# Designing a nanobody against DNA polymerase V

The starting design is a 122-residue nanobody whose three binding loops, CDR1 to CDR3, lie against strands and loops of DNA polymerase V from Moraxellaceae. All structures and outcomes here are computed predictions, not laboratory measurements.

Target sequence: MTSTYPLTAFEIKPVVITTETYHIPIALERVSAGFPSPAAEYMDGSIDLNKHLIKNKKSTFIVRVNSMSMRDAGISIDDELVVDRSVTAECGDIVIALINNEFTVKTLIIETLESDQQKVWLRAENPEFKSIYPRDNEDIEVWGVVTAVIKNVYKRRRKRS

Starting binder: QVQLQESGGGLVQAGGSLRLSCAKSGRTSSRGAMGWFRQAPGKEREFVAAISRSGDDTNYADSVKGRFTILRDKGMNTAYLQMNSLEPEDTAVYYCAAGLQSGPRPGYYLFWGQGTQVTVSS

Modelled complex:
Amino acid sequence: MTSTYPLTAFEIKPVVITTETYHIPIALERVSAGFPSPAAEYMDGSIDLNKHLIKNKKSTFIVRVNSMSMRDAGISIDDELVVDRSVTAECGDIVIALINNEFTVKTLIIETLESDQQKVWLRAENPEFKSIYPRDNEDIEVWGVVTAVIKNVYKRRRKRS
Amino acid sequence: QVQLQESGGGLVQAGGSLRLSCAKSGRTSSRGAMGWFRQAPGKEREFVAAISRSGDDTNYADSVKGRFTILRDKGMNTAYLQMNSLEPEDTAVYYCAAGLQSGPRPGYYLFWGQGTQVTVSS
């Protein structure tokens, strides 16, 4: 057993991509009569979900949420986050950050001060949760940038599987 | 206010070695990832090496692999660049950088040092 982080706040899984392609039909809004439509595009009418969600397979992970600290960003417990470790994090991104050896999901805030110094902190998107303002002795590292949220809204489950 | 200070630069004969140090100081000195970049006269600043907060993940430019080693004190605010088998092409100002992500992109780094000159004579 080699786990160094038992996923205190999160379950982290690498994505697995096979050579099989699943074309999932996408409903398109009807365009006005008289527009030249590329009929081939409408006839294909599908999306490859892996290509839609995964830009870099080797750096993309699924992270399961277990906190409501990002509720107002539309992230709830049991949602799954698509996280890309190759994306450069920018101010306003939702990130998986490591601070005090714990993972957390927050909005990354980078403020440039008048002295060209940068103030970095992590904003909760729920007033009932505290934002994180690192102390001088606290390391912060962005583990990855959240690029999508997968929310399962179907409440009725199949039998226990 | 994070400040980075490089040291250990200087003049060295081809084939020789130098060890650069970069010390972080200031009230926000806990930015975890550290890296080294270099800039020769008339050229763009280029990536040399990077190390993650934990020290477990390292990355090197192809031009320095096998010759340079990046190290850091865990829990300390210092990174080192051990440079062996130096060549005249390694002559540059070497810049230390610190940021939130380790890797070859300058955009990963929020703070930069003033640089230290390394000159490799033939």
């Amino acid at each position: 057993m080699t786990s160094t982080y038992p996923l205190t706040a999160f379950e982290i899984k690498p994505v697995v991509i096979t050579t099989e392609t699943y074309h999932i039909p996408i409903a398109l809004e009807r365009v006005s009569a008289g527009f030249p439509s590329p009929a081939a595009e409408y006839m294909d009418g599908s999306i490859d979900l892996n290509k839609h969600l995964i830009k870099n397979k080797k750096s993309t992970f699924i992270v399961r949420v277990n906190s409501m600290s990002m509720r107002d960003a539309g992230i709830s417990i049991d949602d799954e986050l698509v996280v890309d470790r190759s994306v450069t994090a920018e101010c306003g991104d939702i990130v998986i950050a490591l601070i005090n050896n714990e993972f957390t999901v927050k909005t990354l805030i980078i403020e440039t001060l008048e002295s060209d110094q940068q103030k970095v902190w992590l904003r909760a998107e729920n007033p009932e949760f505290k934002s994180i303002y690192p102390r001088d002795n606290e390391d912060i590292e962005v583990w990855g940038v959240v690029t999508a949220v997968i929310k399962n809204v179907y409440k009725r489950r199949r039998k226990r599987s | 206010q994070v400040q980075l200070q490089e040291s250990g630069g200087g003049l060295v004969q081809a084939g020789g070695s130098l060890r650069l140090s970069c010390a972080k100081s200031g009230r926000t000195s806990s930015r975890g990832a550290m890296g080294w970049f270099r800039q020769a006269p008339g050229k763009e600043r280029e990536f040399v090496a990077a190390i993650s907060r934990s020290g477990d993940d390292t990355n090197y430019a192809d031009s320095v692999k096998g010759r340079f080693t990046i190290l850091r004190d865990k829990g300390m605010n210092t990174a080192y660049l051990q440079m062996n088998s130096l060549e005249p092409e390694d002559t540059a100002v070497y810049y230390c950088a610190a940021g939130l992500q380790s890797g070859p992109r300058p955009g990963y780094y929020l703070f930069w040092g003033q640089g230290t000159q390394v000159t490799v004579s033939s």

Numbering is sequential along each chain. Binder Leu100 sits among target Leu108, Val120, Ile140 and Val142, and the backbones of binder Ser30 and Leu100 hydrogen-bond to those of target Ile140 and Val142, respectively. Binder Gln101, Arg105 and Tyr108 hydrogen-bond to the target's Ser86–Ala89 loop, while binder Arg53 forms a salt bridge with target Glu141.

## Trial 1

Problem: How do G32Y and F111T affect the predicted favourability of binding?

Solution: It falls sharply, and no reliable pose emerges. Binder Gly32 grazes target Ile140, and binder Phe111 rests against target Gln118. Tyrosine may crowd the first site, or threonine may underfill the second.

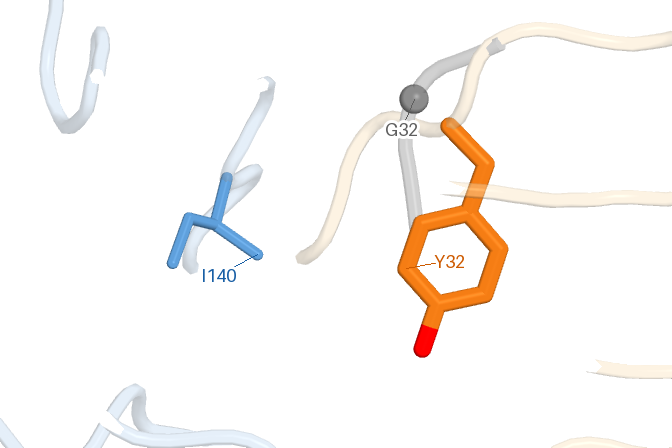
G32Y overlaid on the earlier pose near target Ile140, with the old residue gray, the new orange and the target blue. Each close-up shows one of several predicted models, with close polar atoms joined by dashes; the text follows the consensus of the predictions, so the two can differ.

## Trial 2

Problem: Are R27N, L100M and G107I predicted to make the binder engage more strongly?

Solution: No, less strongly, and its placement is uncertain. In the current lead, binder Arg27 meets target Asp136, and binder Gly107 skims target Thr88. Changing either could matter, as could putting flexible methionine in leucine's hydrophobic site.

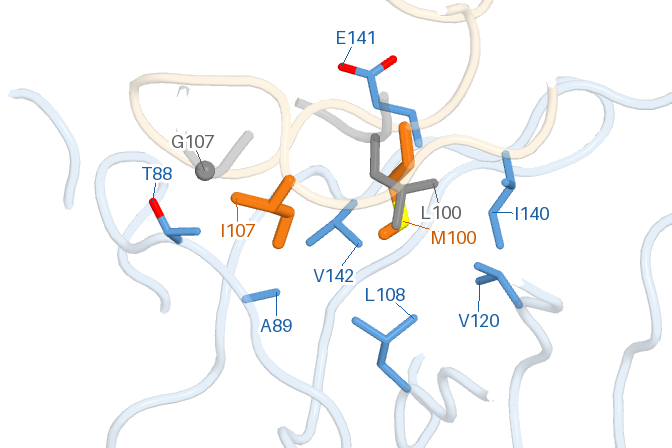
L100M and G107I with target Thr88, Leu108, Val120, Ile140 and Val142.

## Trial 3

Problem: How do S29N and L100R alter the modelled interaction?

Solution: It is greatly diminished, with no dependable pose. Binder Ser29 only brushes target Asp136, so the likelier cause is a charge entering the nonpolar surroundings of binder Leu100.

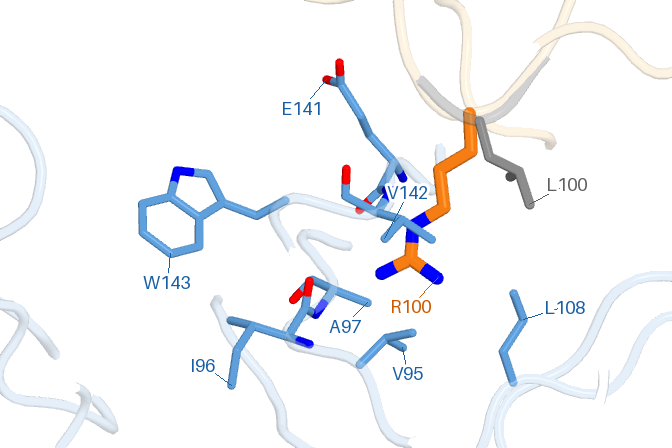
L100R overlaid on the earlier pose near target Leu108, Val142 and Trp143.

## Trial 4

Problem: How is predicted binding affected by R31I?

Solution: Positively, making this the current lead. Binder Arg31 lies against target Val120, whereas isoleucine only grazes target Val120, Asp139 and Ile140. Binder Lys24 gains a salt bridge to target Asp139, and binder Arg53 leaves target Leu98. Tighter packing does not explain the gain, but removing a charge beside nonpolar residues might.

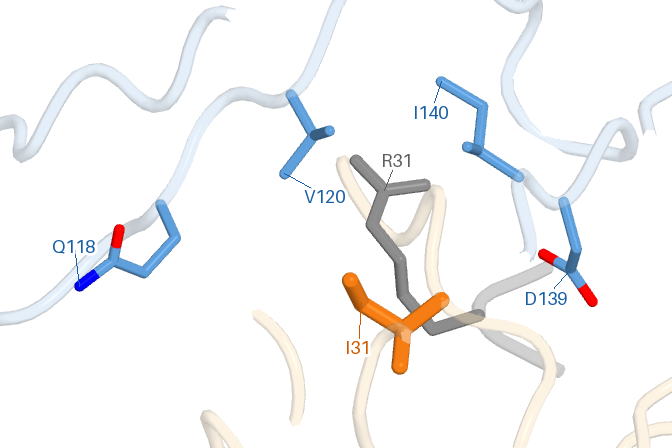
R31I with target Gln118, Val120, Asp139 and Ile140.

## Trial 5

Problem: Were the binder to carry S102K and L110I, how would it compare with the current lead?

Solution: It is predicted to fare worse. Binder Ser102 and Leu110 make only glancing contact with target Glu141 and Val120, respectively. The variant cannot be placed reliably, and the contacts leave the loss unexplained.

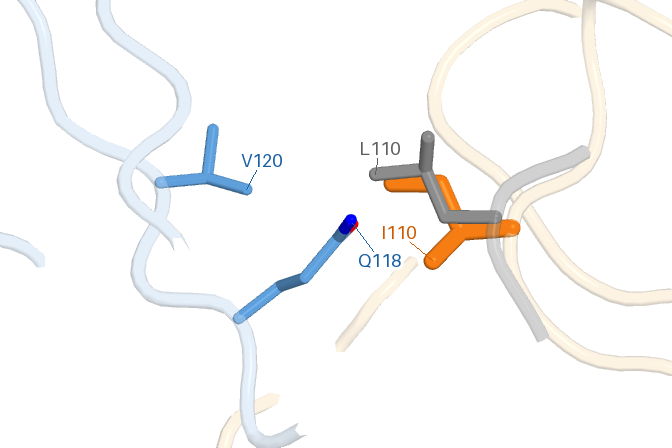
L110I with target Gln118 and Val120.

## Trial 6

Problem: Should S52Y, R53Y and S102T go into affinity maturation?

Solution: No; they are predicted to undermine binding severely, leaving no clear pose. All three original binder residues lie by target Glu141, and Arg53 also meets target Asp139. Adjacent tyrosines may be too bulky for this acidic patch.

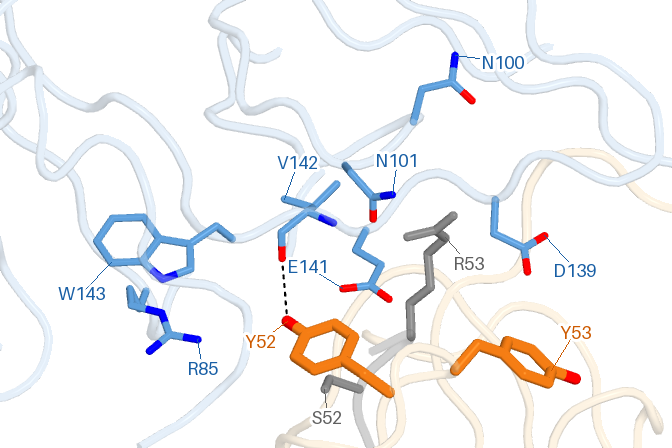
S52Y and R53Y with target Arg85, Asp139, Glu141 and Trp143.

## Trial 7

Problem: What do S29E, G32R and R53T do to the computed favourability of binding?

Solution: It drops steeply, and the pose is unresolved. Binder Gly32 now shares a backbone hydrogen bond with target Ile140, where arginine may not fit. Glutamate at binder position 29 could repel target Asp136 and Glu138, and threonine could disturb binder Arg53's contacts with target Asp139 and Glu141.

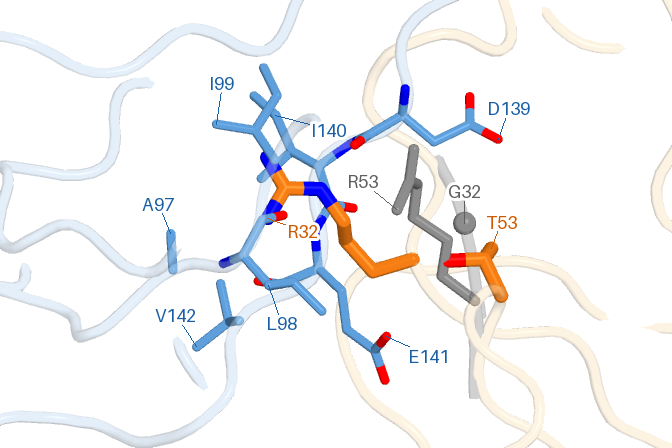
G32R and R53T overlaid on the earlier pose near target Leu98, Asp139, Ile140 and Glu141.

## Trial 8

Problem: Will S30Q, L100V and Q101P strengthen predicted engagement?

Solution: No, they weaken it greatly, with no trustworthy pose. Glutamine may crowd target Pro134, which binder Ser30 touches, and valine has less reach than leucine. Proline lacks the amide through which binder Gln101 bonds to the backbone of target Val87 and Ala89. Any of these could contribute.

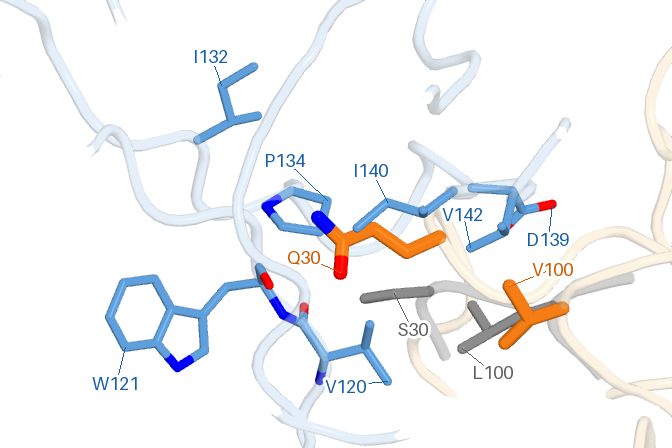
S30Q and L100V overlaid on the earlier pose near target Val120, Pro134, Ile140 and Val142.

## Trial 9

Problem: How do S30G and R53P alter the modelled interaction?

Solution: It is enhanced, and both are kept. Binder Gly30 loses serine's contact with target Pro134 but retains the backbone bond to Ile140 and adds another to Glu138. Binder Pro53 still rests on target Asp139 and Glu141, without the hydrogen bond. Binder Ser29 gains bonds to target Arg135 and Asp136, while binder Lys24 and Asp57 lose salt bridges. Glycine may let CDR1 settle closer, though its effect is not isolated.

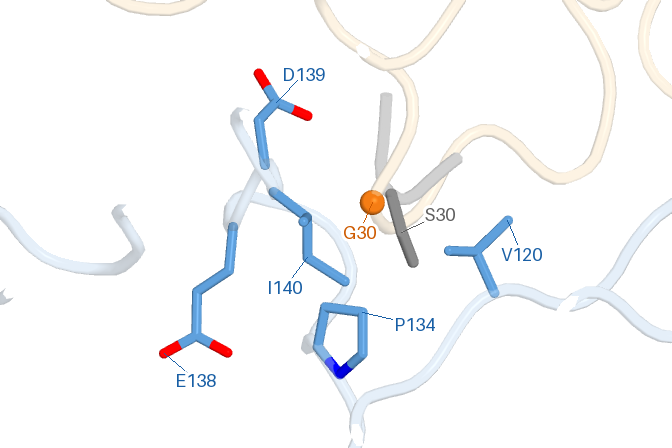
S30G with target Pro134, Glu138, Asp139 and Ile140.

## Trial 10

Problem: How is expected binding affected by S29N, D56T and L100N?

Solution: Very negatively, and no convincing pose remains. Asparagine probably suits the hydrophobic site of binder Leu100 poorly, and may also disrupt binder Ser29's bonds to target Arg135 and Asp136. Binder Asp56 has no consistent contact to lose.

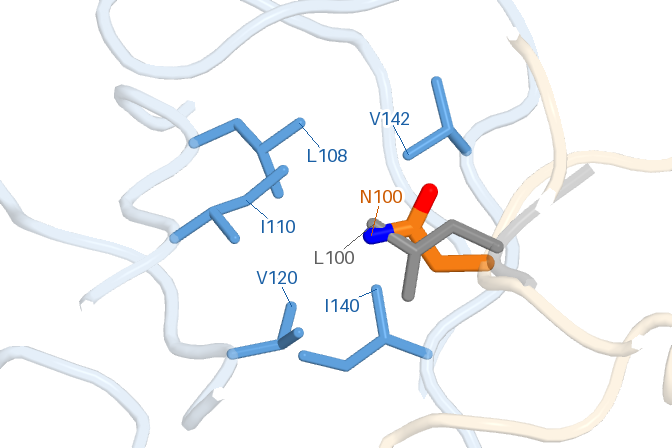
L100N with target Leu108, Ile110, Val120, Ile140 and Val142.

## Trial 11

Problem: Were the binder to carry I31F, D57E and Y108R, how would it fare?

Solution: It is predicted to beat the current lead, so all three stay. Binder Phe31 keeps isoleucine's contact with target Val120 and adds Gln118. Binder Glu57, longer than aspartate, reaches target Arg85 for a salt bridge, though it remains near the like-charged Glu141. Where tyrosine simply leans on target Thr88, binder Arg108 also hydrogen-bonds to it and to the Arg85–Val87 backbone. Binder Arg72 pairs with target Asp139 as well. The credit cannot be divided.

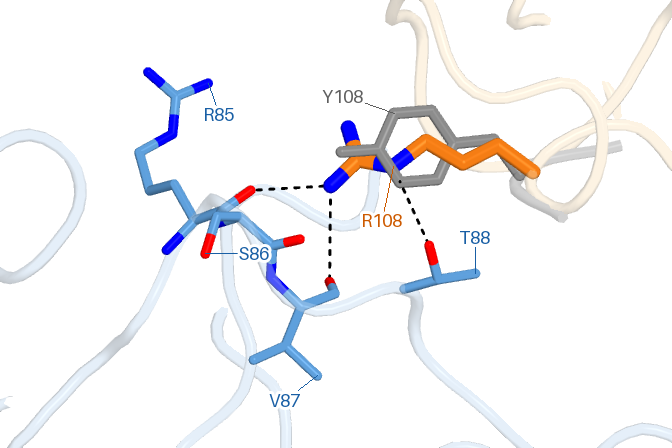
Y108R with target Arg85, Ser86, Val87 and Thr88.

## Trial 12

Problem: Should S52T and S102I go into affinity maturation?

Solution: Yes; they boost predicted binding and are carried forward. Binder Thr52 presses against target Glu141, which serine merely brushes, and binder Lys24 replaces Arg72 in pairing with target Asp139. Binder position 102 has no stable contact before or after, so threonine's extra methyl is a plausible but unproven cause.

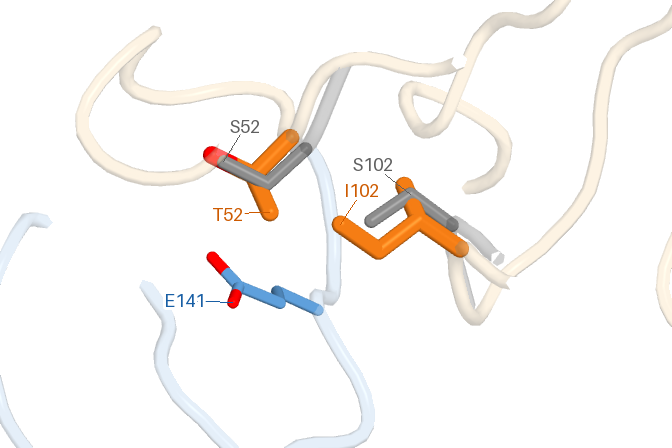
S52T and S102I with target Glu141.

## Trial 13

Problem: How does R105N affect the predicted favourability of binding?

Solution: It is essentially unaffected, and the current lead keeps arginine. Binder Arg105 hydrogen-bonds to the backbone of target Ser86, while asparagine bonds to target Thr88 instead, apparently an even trade.

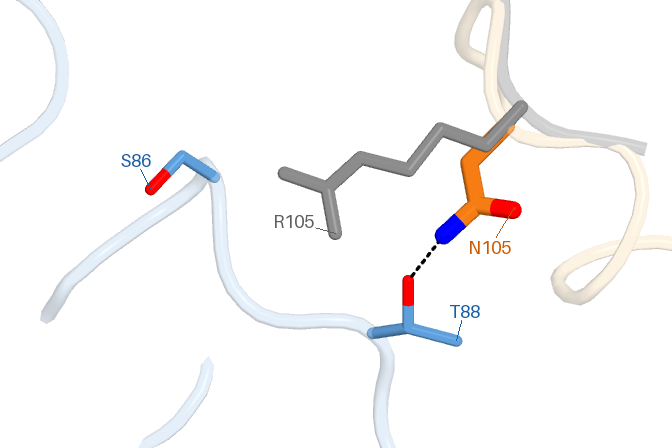
R105N with target Ser86 and Thr88.

## Trial 14

Problem: Are S29H, P53A and R108K expected to make the binder engage more strongly?

Solution: Yes, and all three join the current lead. Binder His29 extends serine's contact with target Pro134 across Arg135 and Asp136, bonding to that loop's backbone. Binder Ala53 touches target Asp139 and Glu141 more lightly than proline, perhaps allowing binder Ser54 its new hydrogen bonds to Glu141. Binder Lys108 keeps only the bond to target Ser86 and packing against Thr88, so the gain may arise elsewhere.

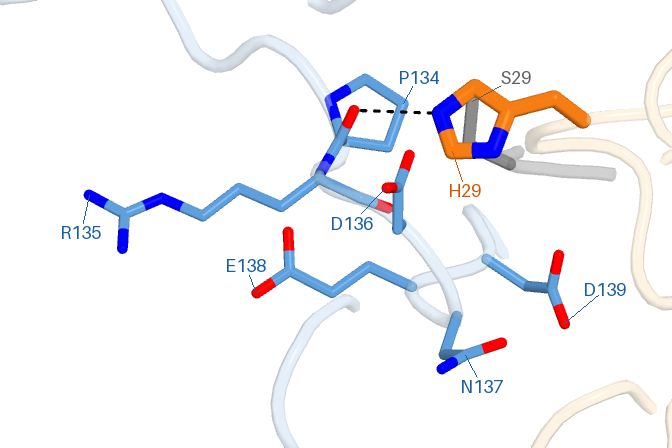
S29H with the target loop from Pro134 to Asp139.

## Trial 15

Problem: How does F31R alter the modelled interaction?

Solution: It is greatly diminished, so phenylalanine stays. Binder Arg31 still meets target Val120 but trades packing against Gln118 for a hydrogen bond. Binder Phe111 also loses target Gln118, and binder Gly30 loses its bond to target Asp139. Together with trial 4, this suggests that the site prefers a nonpolar side chain.

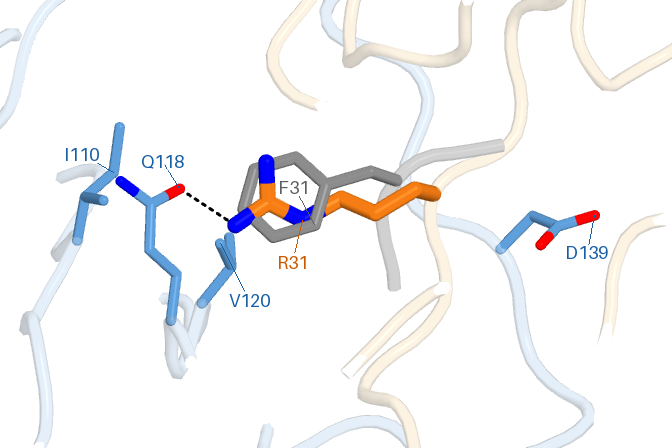
F31R with target Ile110, Gln118, Val120 and Asp139.

## What this target wants

The best design comes from trial 14 and is predicted to bind far better than the start, with a confidently modelled interface. It carries S29H, S30G, R31F, S52T, R53A, D57E, S102I and Y108K.

Final binder: QVQLQESGGGLVQAGGSLRLSCAKSGRTHGFGAMGWFRQAPGKEREFVAAITASGDETNYADSVKGRFTILRDKGMNTAYLQMNSLEPEDTAVYYCAAGLQIGPRPGKYLFWGQGTQVTVSS

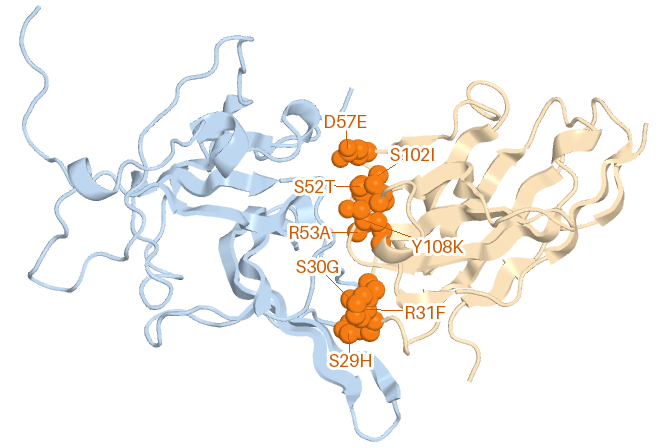
The final complex, with the target pale blue, the binder pale orange and side chains that differ from the start as orange spheres.

The predictions favor a hydrophobic centre, with binder Leu100 against target Leu108, Ile110, Val120, Ile140 and Val142, and binder Phe31 beside target Gln118 and Val120. The nonpolar preference at position 31 has the clearest support, since single substitutions test it.

Around that centre, they favor polar contacts. Binder His29 and Gly30 follow the target's Pro134–Ile140 backbone, and binder Gln101, Arg105 and Lys108 hydrogen-bond to its Ser86–Ala89 loop, with asparagine about as good at 105. Compact residues at binder positions 52 to 54 suit target Glu141, while binder Lys24 and Glu57 complement the charges of target Asp139 and Arg85.

The predictions disfavor arginine at binder position 31. They also disfavor every variant that replaces binder Leu100, puts a large residue at 32 or places tyrosines at 52 and 53, although those changes always come with other substitutions.